# Side-chain swaps in a nanobody against a GyrI-like protein

The target is a GyrI-like domain-containing protein from Edaphocola, and the sequence used here may be just one domain of it. The site draws on helices, strands and loops, and mixes aromatic, aliphatic and charged side chains.

Target sequence: MEPQVVMLEPIRIGGYSTQTSYLVNTLAQLWGRFMPQRKQIQLPADDNLYSVAVYPEDFFEGMQPGKLFERRAAVCMNEATVLLPDMEEWIIPGGLYAVFRHVGAHTDMRTIDYIFREWLPQNGFYALDARPHFEILGAKYKQGDPASEEDIYIPVRKK

The binder is a nanobody (VHH) of 121 residues.

Starting design: QVQLVESGGRLVQTGGSLRLSCAASGDTSSIIFMGWFRQAPGKEREFVAAIRTSDDSTYYADSVAGRFTISRDNAKNTVALQMNSLKPEDTAIYYCAALGPQRGPGDHNYWGQGTQVTVSS

Backbone model:
Amino acid sequence: MEPQVVMLEPIRIGGYSTQTSYLVNTLAQLWGRFMPQRKQIQLPADDNLYSVAVYPEDFFEGMQPGKLFERRAAVCMNEATVLLPDMEEWIIPGGLYAVFRHVGAHTDMRTIDYIFREWLPQNGFYALDARPHFEILGAKYKQGDPASEEDIYIPVRKK
Amino acid sequence: QVQLVESGGRLVQTGGSLRLSCAASGDTSSIIFMGWFRQAPGKEREFVAAIRTSDDSTYYADSVAGRFTISRDNAKNTVALQMNSLKPEDTAIYYCAALGPQRGPGDHNYWGQGTQVTVSS
Repeated sequence: MEPQVVMLEPIRIGGYSTQTSYLVNTLAQLWGRFMPQRKQIQLPADDNLYSVAVYPEDFFEGMQPGKLFERRAAVCMNEATVLLPDMEEWIIPGGLYAVFRHVGAHTDMRTIDYIFREWLPQNGFYALDARPHFEILGAKYKQGDPASEEDIYIPVRKK
Repeated sequence: QVQLVESGGRLVQTGGSLRLSCAASGDTSSIIFMGWFRQAPGKEREFVAAIRTSDDSTYYADSVAGRFTISRDNAKNTVALQMNSLKPEDTAIYYCAALGPQRGPGDHNYWGQGTQVTVSS
């Protein structure tokens, strides 16, 4: 499994966010709030869902299980997009990303394990960068289905 | 899927010691922390201890720090909680947990059925 390393332009996104930790998982509440409301968003830039993880600067130094980080459930925006009044907007920064195609249910963690335990330590050219991590859930995404497909974007920098 | 089975809960006297064990099976390759939580009657489930699978760094709730020790045996795919200097307030159902990276929709945490620990005065 080799990623495609791409240079992305910044991506405008909008939706809801939550603070979470490995000890107190709030991700289900985030998506349960977002999914019904997303149907009211006018003219999103594409039909994809964006799942974003934003880590504090020192998160990966000593990875404390109670350390808070942010998750976002969002759609892509352009100039025509109208969010609900209580939604927030963000920019996913541009730059280099390693893109991995995941085939499997969300509970199938084999792709994530490959990225962090094998590819990042062994690739020789790229290191993890401090920008947000994200997944794009497209037309082939099927929650709970082993045939589901999604793209995982890992921010990288040249060593 | 990850399955977790706890053992070792029983009745002990105040000041005593007890060792809990948790056997993990299934695909544990994505699990970031293994740990223990507890729930006393009428209270919410609370964190007790965790061990990071990548380097075995350990973390403890303030209420148990210095008295409890979490450890992992990779050869047996088990995690253990050594509980010393037990107090009546340690009485609870103890749950083993496997905590994942929390990506995408859904919950990647796994829980055991629990084992009862009762500390008598």

Residues are numbered sequentially along each chain, not by an antibody scheme. All structures and outcomes here are computed by a model, and none is measured in an assay. Each variant is made from, and compared with, the best design so far, called the current lead.

## Phe33→Ser

Would Phe33→Ser, in CDR1, change how the nanobody binds the target?

Prediction: Yes, it binds far more weakly.

In the starting design, Phe33 rests against the target's Tyr22 and Pro65. With serine, the model cannot place the binder with confidence. A small polar side chain probably cannot replace the broad nonpolar face that phenylalanine offers these two rings. The starting design remains the current lead.

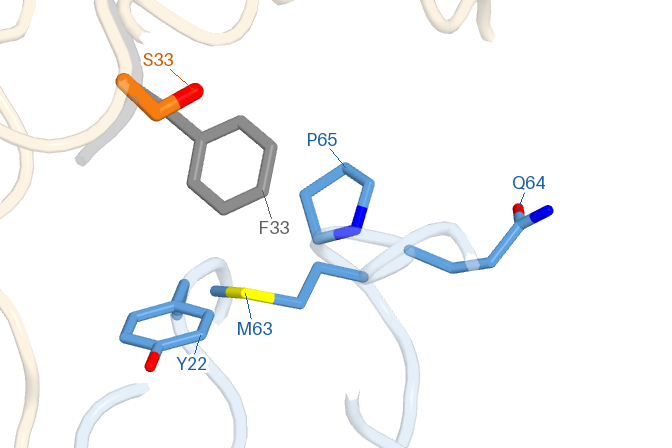
Phe33→Ser, laid onto the earlier design's pose near the target's Tyr22 and Pro65, with the old side chain gray, the new one orange and target residues blue. Here and below, any dashes link polar atoms that lie close in one sampled model; the text follows the consensus of the predictions, so the two can differ.

## Tyr59→Thr

Is Tyr59→Thr, in CDR2, an improvement on the current lead?

Prediction: No, it is a step backward.

Tyr59 lies against the target's Gln64 and Pro65. Threonine keeps the Pro65 contact but touches Met63 in place of Gln64. Elsewhere, the binder's Asn109 gains a hydrogen bond to the backbone of target Tyr22, while the binder's Arg103 stops packing against target Glu135. The shorter side chain may cover this target loop less well than a ring does. Tyr59 stays.

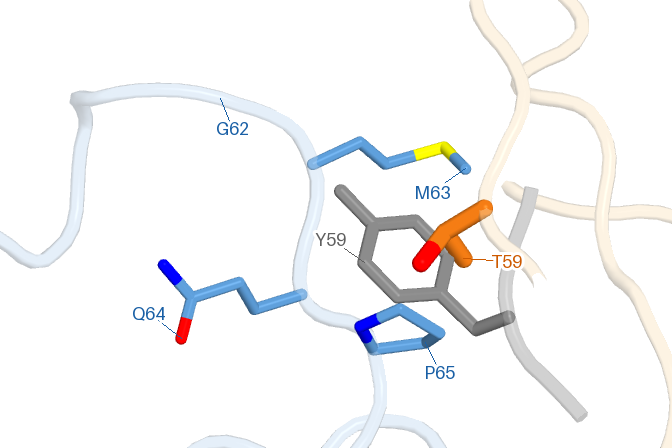
Tyr59→Thr beside the target's Met63, Gln64 and Pro65.

## Phe33→Thr/Ala50→Leu

Does Phe33→Thr/Ala50→Leu make the binder less effective?

Prediction: Yes, much less effective.

The binder loses the ring that meets target Tyr22 and Pro65, and gains bulk at CDR2 position 50, where alanine only grazes Pro65. No reliable pose emerges. Given the serine result, losing Phe33 could be explanation enough, but the leucine's own effect is unknown. Neither swap is kept.

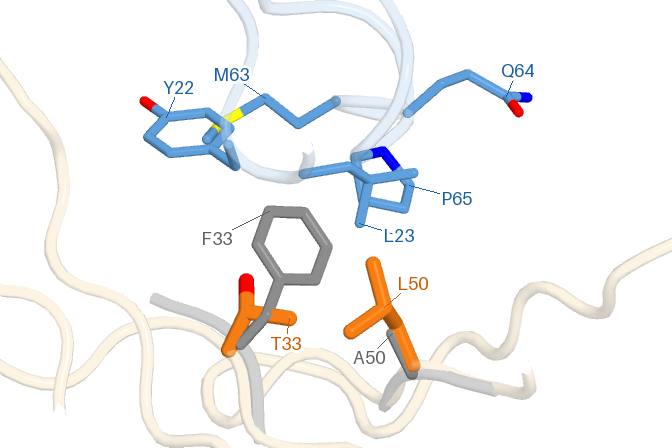
Phe33→Thr/Ala50→Leu, laid onto the earlier design's pose near the target's Tyr22, Leu23 and Pro65.

## Ser29→Tyr

Does Ser29→Tyr, in CDR1, leave binding intact?

Prediction: Yes, and it improves it.

Ser29 hardly reaches the target's Asp113 and Arg117, whereas tyrosine packs against Asp113. The larger side chain plausibly makes use of helix surface that serine leaves uncovered. In CDR3, Arg103 also gains a hydrogen bond to target His102, and Gln102 loses its contact with target Tyr22. This variant becomes the current lead.

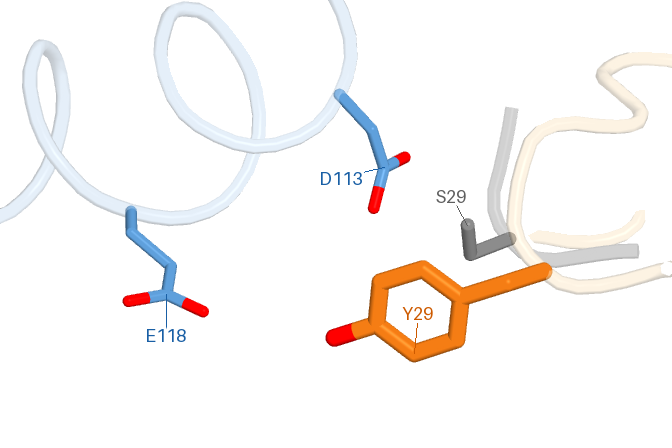
Ser29→Tyr with the target's Asp113 and Glu118.

## Leu99→Tyr

Would Leu99→Tyr, in CDR3, make any difference to binding?

Prediction: Yes, binding is much weaker.

Leu99 contacts the target's Tyr22, and tyrosine reaches Leu23 as well. The binder's Gln102 regains target Tyr22, and its Tyr110 bonds to the backbone of target Thr107. However, two CDR3 hydrogen bonds disappear: from Gln102 to target Thr20, and from the Gly104 backbone to target Ser51. The bigger ring may nudge the loop out of position, costing more than the new contacts return. Leu99 stays.

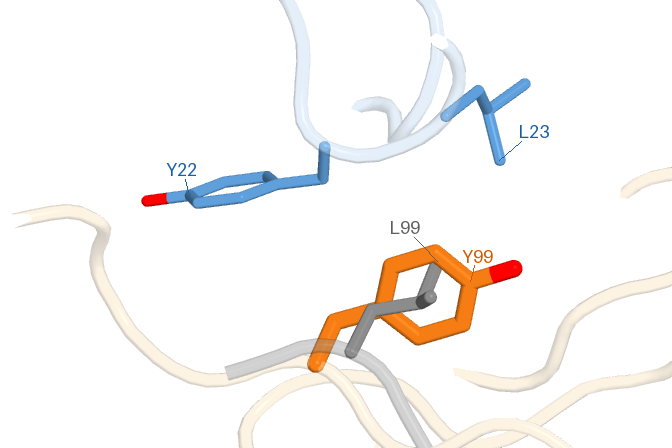
Leu99→Tyr next to the target's Tyr22 and Leu23.

## Phe33→Asp/Arg103→Gln

Does the Phe33→Asp/Arg103→Gln variant improve on the current lead?

Prediction: No, it is a large step backward.

Arg103, in CDR3, forms a salt bridge with the target's Glu150. It also hydrogen-bonds to target His102 and the backbones of Ala105, His106 and Asp108, and lies against His106, Ile112 and Glu135. Glutamine is shorter and uncharged, so it cannot form that bridge, and aspartate removes the ring that meets target Tyr22 and Pro65. The model finds no dependable pose, and the two effects cannot be separated here. Both swaps are dropped.

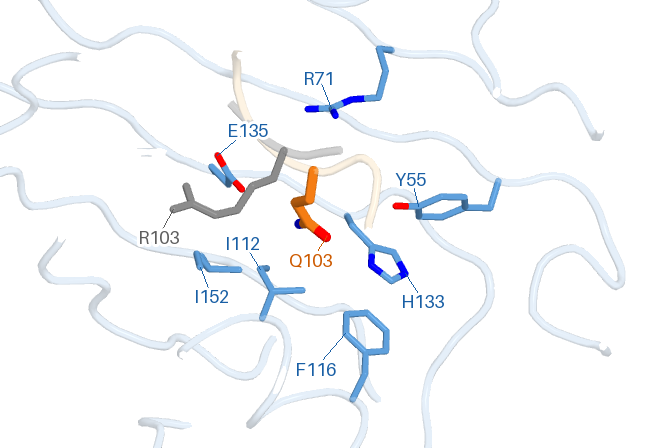
Arg103→Gln among the target's Arg71, Ile112, Phe116 and Glu135.

## Gly104→Leu/Pro105→Arg

Does Gly104→Leu/Pro105→Arg, in CDR3, reduce the binder's effectiveness?

Prediction: No, it makes the binder more effective.

Gly104 offers only backbone hydrogen bonds, to the target's Ser51 and Glu135. Leucine adds packing against target His106, Glu135, Leu137 and Tyr141, and its backbone bonds to Trp31. Pro105 sits against target Trp31, Leu137 and Tyr141, while arginine keeps Trp31, reaches Met35 and hydrogen-bonds to Gln143.

In CDR1, Tyr29 and Ser30 gain contacts with target Arg117 and Asp113 respectively, although the binder's Arg103 and His108 give up some packing. The new pair probably fills this largely nonpolar pocket better, but neither swap can be credited alone. Both are carried into the current lead.

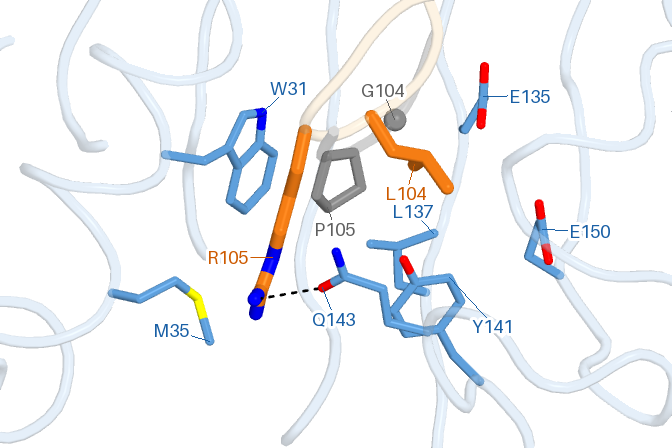
Gly104→Leu/Pro105→Arg with the target's Trp31, Met35, Leu137, Tyr141 and Gln143.

## Gly100→His

Does binding hold up with Gly100→His in CDR3?

Prediction: Yes, and it gets stronger.

Gly100 only brushes the target's Tyr22. Histidine packs against target Met109, a contact that the binder's Pro101 gives up. Nearby, the binder's Leu99 picks up target Tyr22, the Leu104 backbone bonds to target Glu135, and Arg105 meets target Leu137. Some CDR1 contacts with target Asp113 and Arg117 are lost. A ring against methionine may seat the loop better, and replacing glycine may also stiffen it. His100 joins the current lead.

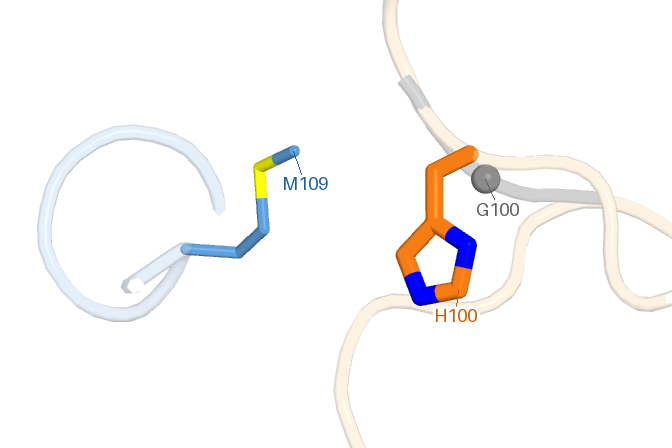
Gly100→His beside the target's Met109.

## Phe33→Gln

Would Phe33→Gln bind any differently from the current lead?

Prediction: Yes, far more weakly.

Phe33 still lies against target Tyr22 and Pro65, and with glutamine the binder's placement becomes uncertain. Glutamine is longer than serine, so reach alone does not seem to be enough. The patch appears to need a large nonpolar face, and Phe33 stays.

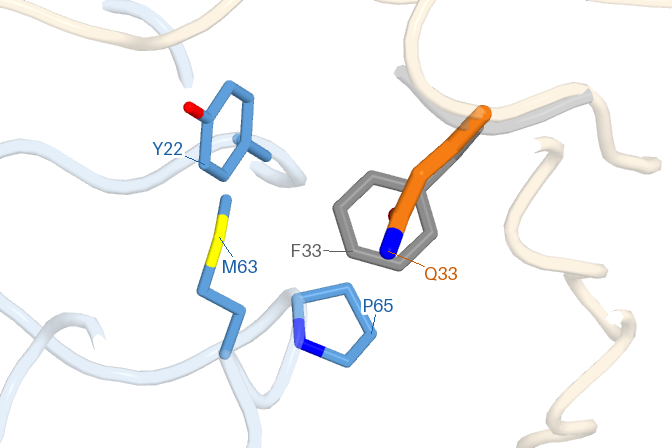
Phe33→Gln, laid onto the earlier design's pose near the target's Tyr22, Met63 and Pro65.

## Phe33→Asp

Is Phe33→Asp, on its own, an advance on the current lead?

Prediction: No, it is a major setback.

The ring against target Tyr22 and Pro65 gives way to a small charged group, which would be costly to bury, and no trustworthy pose results. Since aspartate does this alone, the earlier double swap says little about Arg103→Gln. The current lead is unchanged.

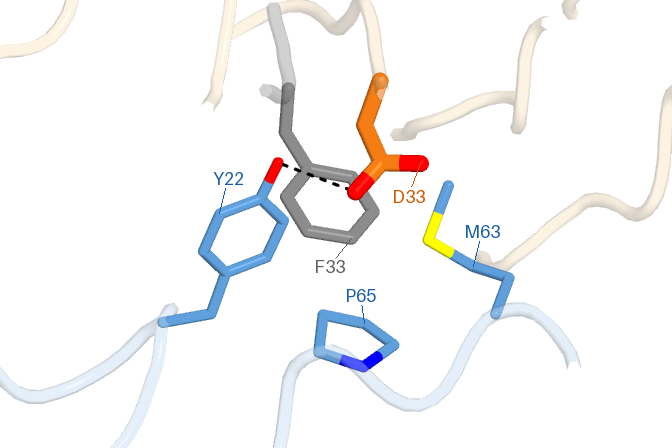
Phe33→Asp with the target's Tyr22, Met63 and Pro65.

## Arg105→Lys

Does Arg105→Lys make the binder any less effective?

Prediction: No, it is about equally effective.

Both side chains pack against the target's Trp31 and Leu137. Lysine lacks arginine's hydrogen bond to target Gln143 but adds contact with Tyr141. That bond therefore looks dispensable, and what the two share, a flexible chain with a positive tip, may matter more. With no clear gain, Arg105 stays.

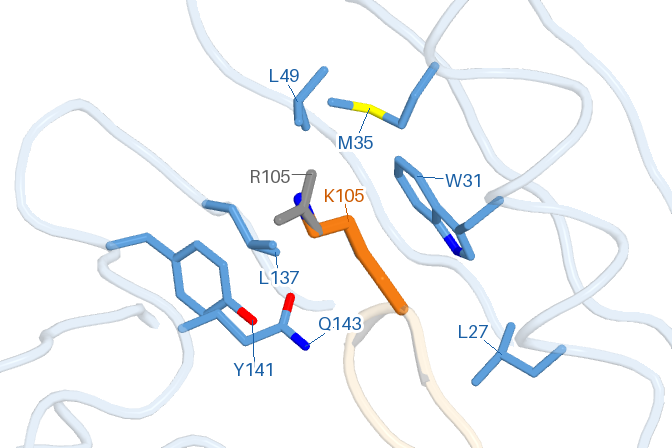
Arg105→Lys among the target's Trp31, Leu137, Tyr141 and Gln143.

## Ser30→Ile

Does Ser30→Ile, in CDR1, preserve binding?

Prediction: No, it badly impairs it.

Ser30 touches the target's Met109, and isoleucine extends to Ile112 and Asp113. The binder's Ile32 and Phe33 also gain contacts, with target Met63 and Gln64 respectively. Yet the binder's Leu104 loses its backbone bond to target Glu135, and its Asp107 leaves target Asn25. The branched side chain may shift the binder at the expense of CDR3. Ser30 is retained.

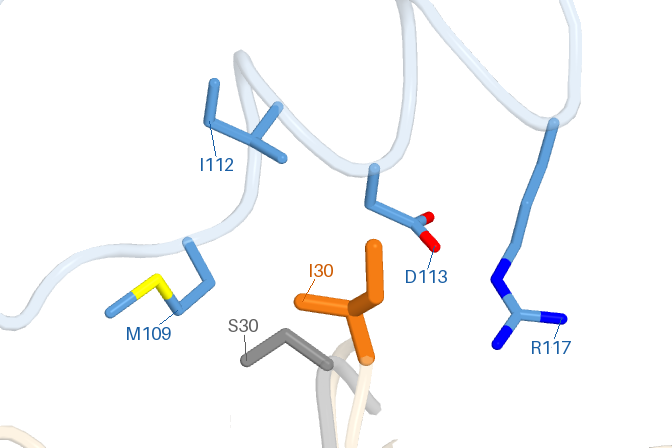
Ser30→Ile with the target's Met109, Ile112, Asp113 and Arg117.

## Tyr29→Arg/Arg52→Gln

Would Tyr29→Arg/Arg52→Gln alter how well the nanobody binds?

Prediction: Yes, it binds much more weakly.

In the current lead, Tyr29 packs against target Met109, Arg110 and Asp113 and hydrogen-bonds to the backbones of the first two. Arginine keeps only the bond from its own backbone to target Arg117. At CDR2 position 52, both residues make only slight contact around target Met63.

A few contacts appear elsewhere, but the binder's Leu104 loses its packing against target His106 and its backbone bonds to target Trp31 and Ser51. Losing the tyrosine is a plausible cause, though the swaps are not tested separately. Neither is kept.

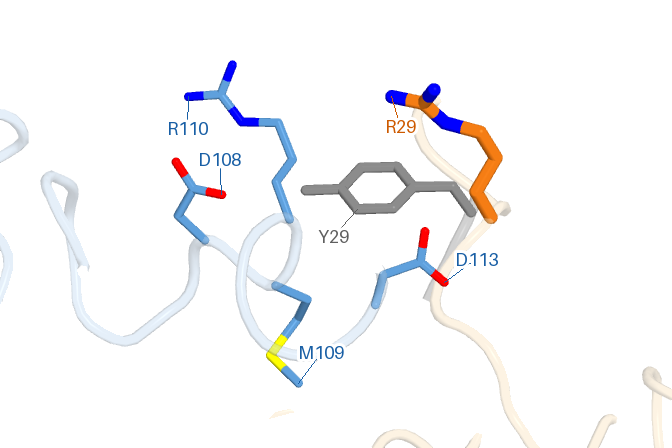
Tyr29→Arg near the target's Met109, Arg110 and Asp113.

## Arg105→Trp

Is the Arg105→Trp variant better than the current lead?

Prediction: No, it is far worse.

Arginine contacts target Trp31, Leu137 and Gln143. Tryptophan packs against target Trp31, Met35, Tyr141 and Gln143 and hydrogen-bonds to Tyr141. Despite this and some gains elsewhere, the binder's Leu104 loses its backbone bonds to target Ser51 and Glu135, and its Ile32 leaves target Tyr22. The rigid double ring may displace the loop where arginine and lysine can bend, and the lost charge may also count. Arg105 remains.

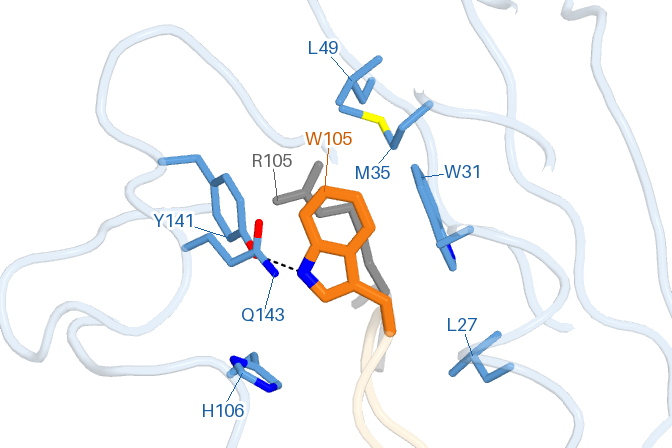
Arg105→Trp among the target's Trp31, Met35, Tyr141 and Gln143.

## Tyr29→Met/Pro101→Val

Does Tyr29→Met/Pro101→Val lessen the binder's effectiveness?

Prediction: Yes, by a wide margin.

Methionine loses the tyrosine's contacts with target Met109, Arg110 and Asp113, keeping only the backbone bond to Arg117. In CDR3, valine meets target Ile112 just as proline does. The binder's Arg103 gains a backbone bond to target Arg71, but its Leu104 loses those to target Ser51 and Glu135, and its Asp107 leaves target Asn25. The missing aromatic ring, a looser loop without proline, or both could be responsible. Neither swap is adopted.

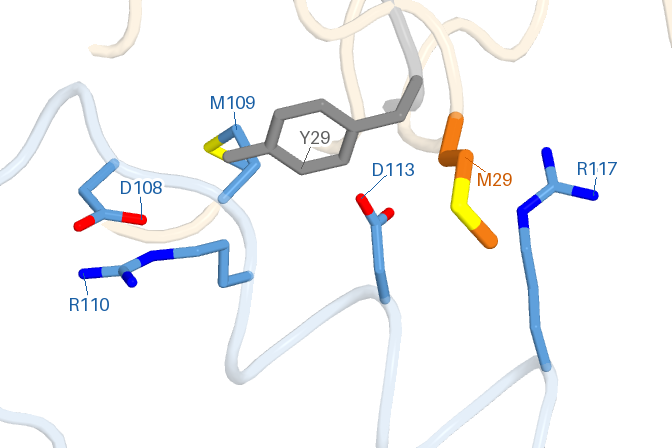
Tyr29→Met near the target's Met109, Arg110, Asp113 and Arg117.

## The final design

The best design overall carries Ser29→Tyr/Gly100→His/Gly104→Leu/Pro105→Arg. It is predicted to bind far better than the starting design, and its interface is modelled with confidence.

Final sequence: QVQLVESGGRLVQTGGSLRLSCAASGDTYSIIFMGWFRQAPGKEREFVAAIRTSDDSTYYADSVAGRFTISRDNAKNTVALQMNSLKPEDTAIYYCAALHPQRLRGDHNYWGQGTQVTVSS

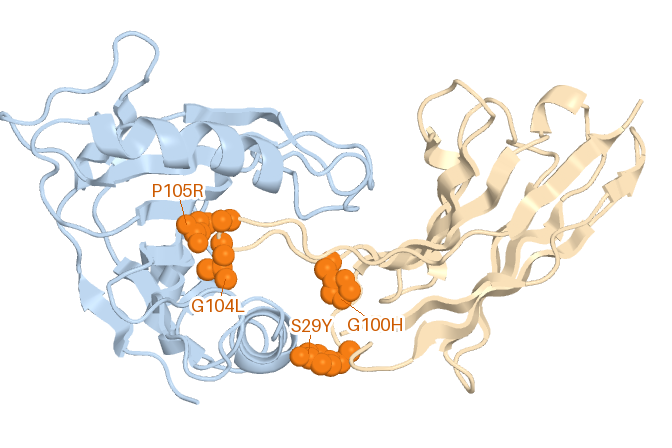
The whole final complex, with the target pale blue, the binder pale orange and the side chains that differ from the start as orange spheres.

## What this target wants from a binder

The predictions favor aromatic rings at binder positions 33 and 59, covering the target's Tyr22, Gln64 and Pro65, and a tyrosine at 29 against the helix bearing target Met109 and Asp113. In CDR3 they favor leucine at 99, histidine at 100 against target Met109, and leucine at 104 paired with arginine or lysine at 105, beside target Trp31 and Leu137.

The binder's Gln102 hydrogen-bonds to target Thr20, and its Arg103 forms salt bridges with target Glu135 and Glu150. Its framework residues Phe37 and Phe47 cover target Leu23. These all look worth keeping, though none is tested alone.

The predictions argue against polar or charged replacements for Phe33, threonine at 59, and extra bulk in the form of Ile30, Tyr99 or Trp105. Each of those three bulkier residues touches more of the target yet weakens predicted binding, and each costs a backbone hydrogen bond from binder position 104 to target Ser51 or Glu135. Added contact appears to pay only when CDR3 stays seated.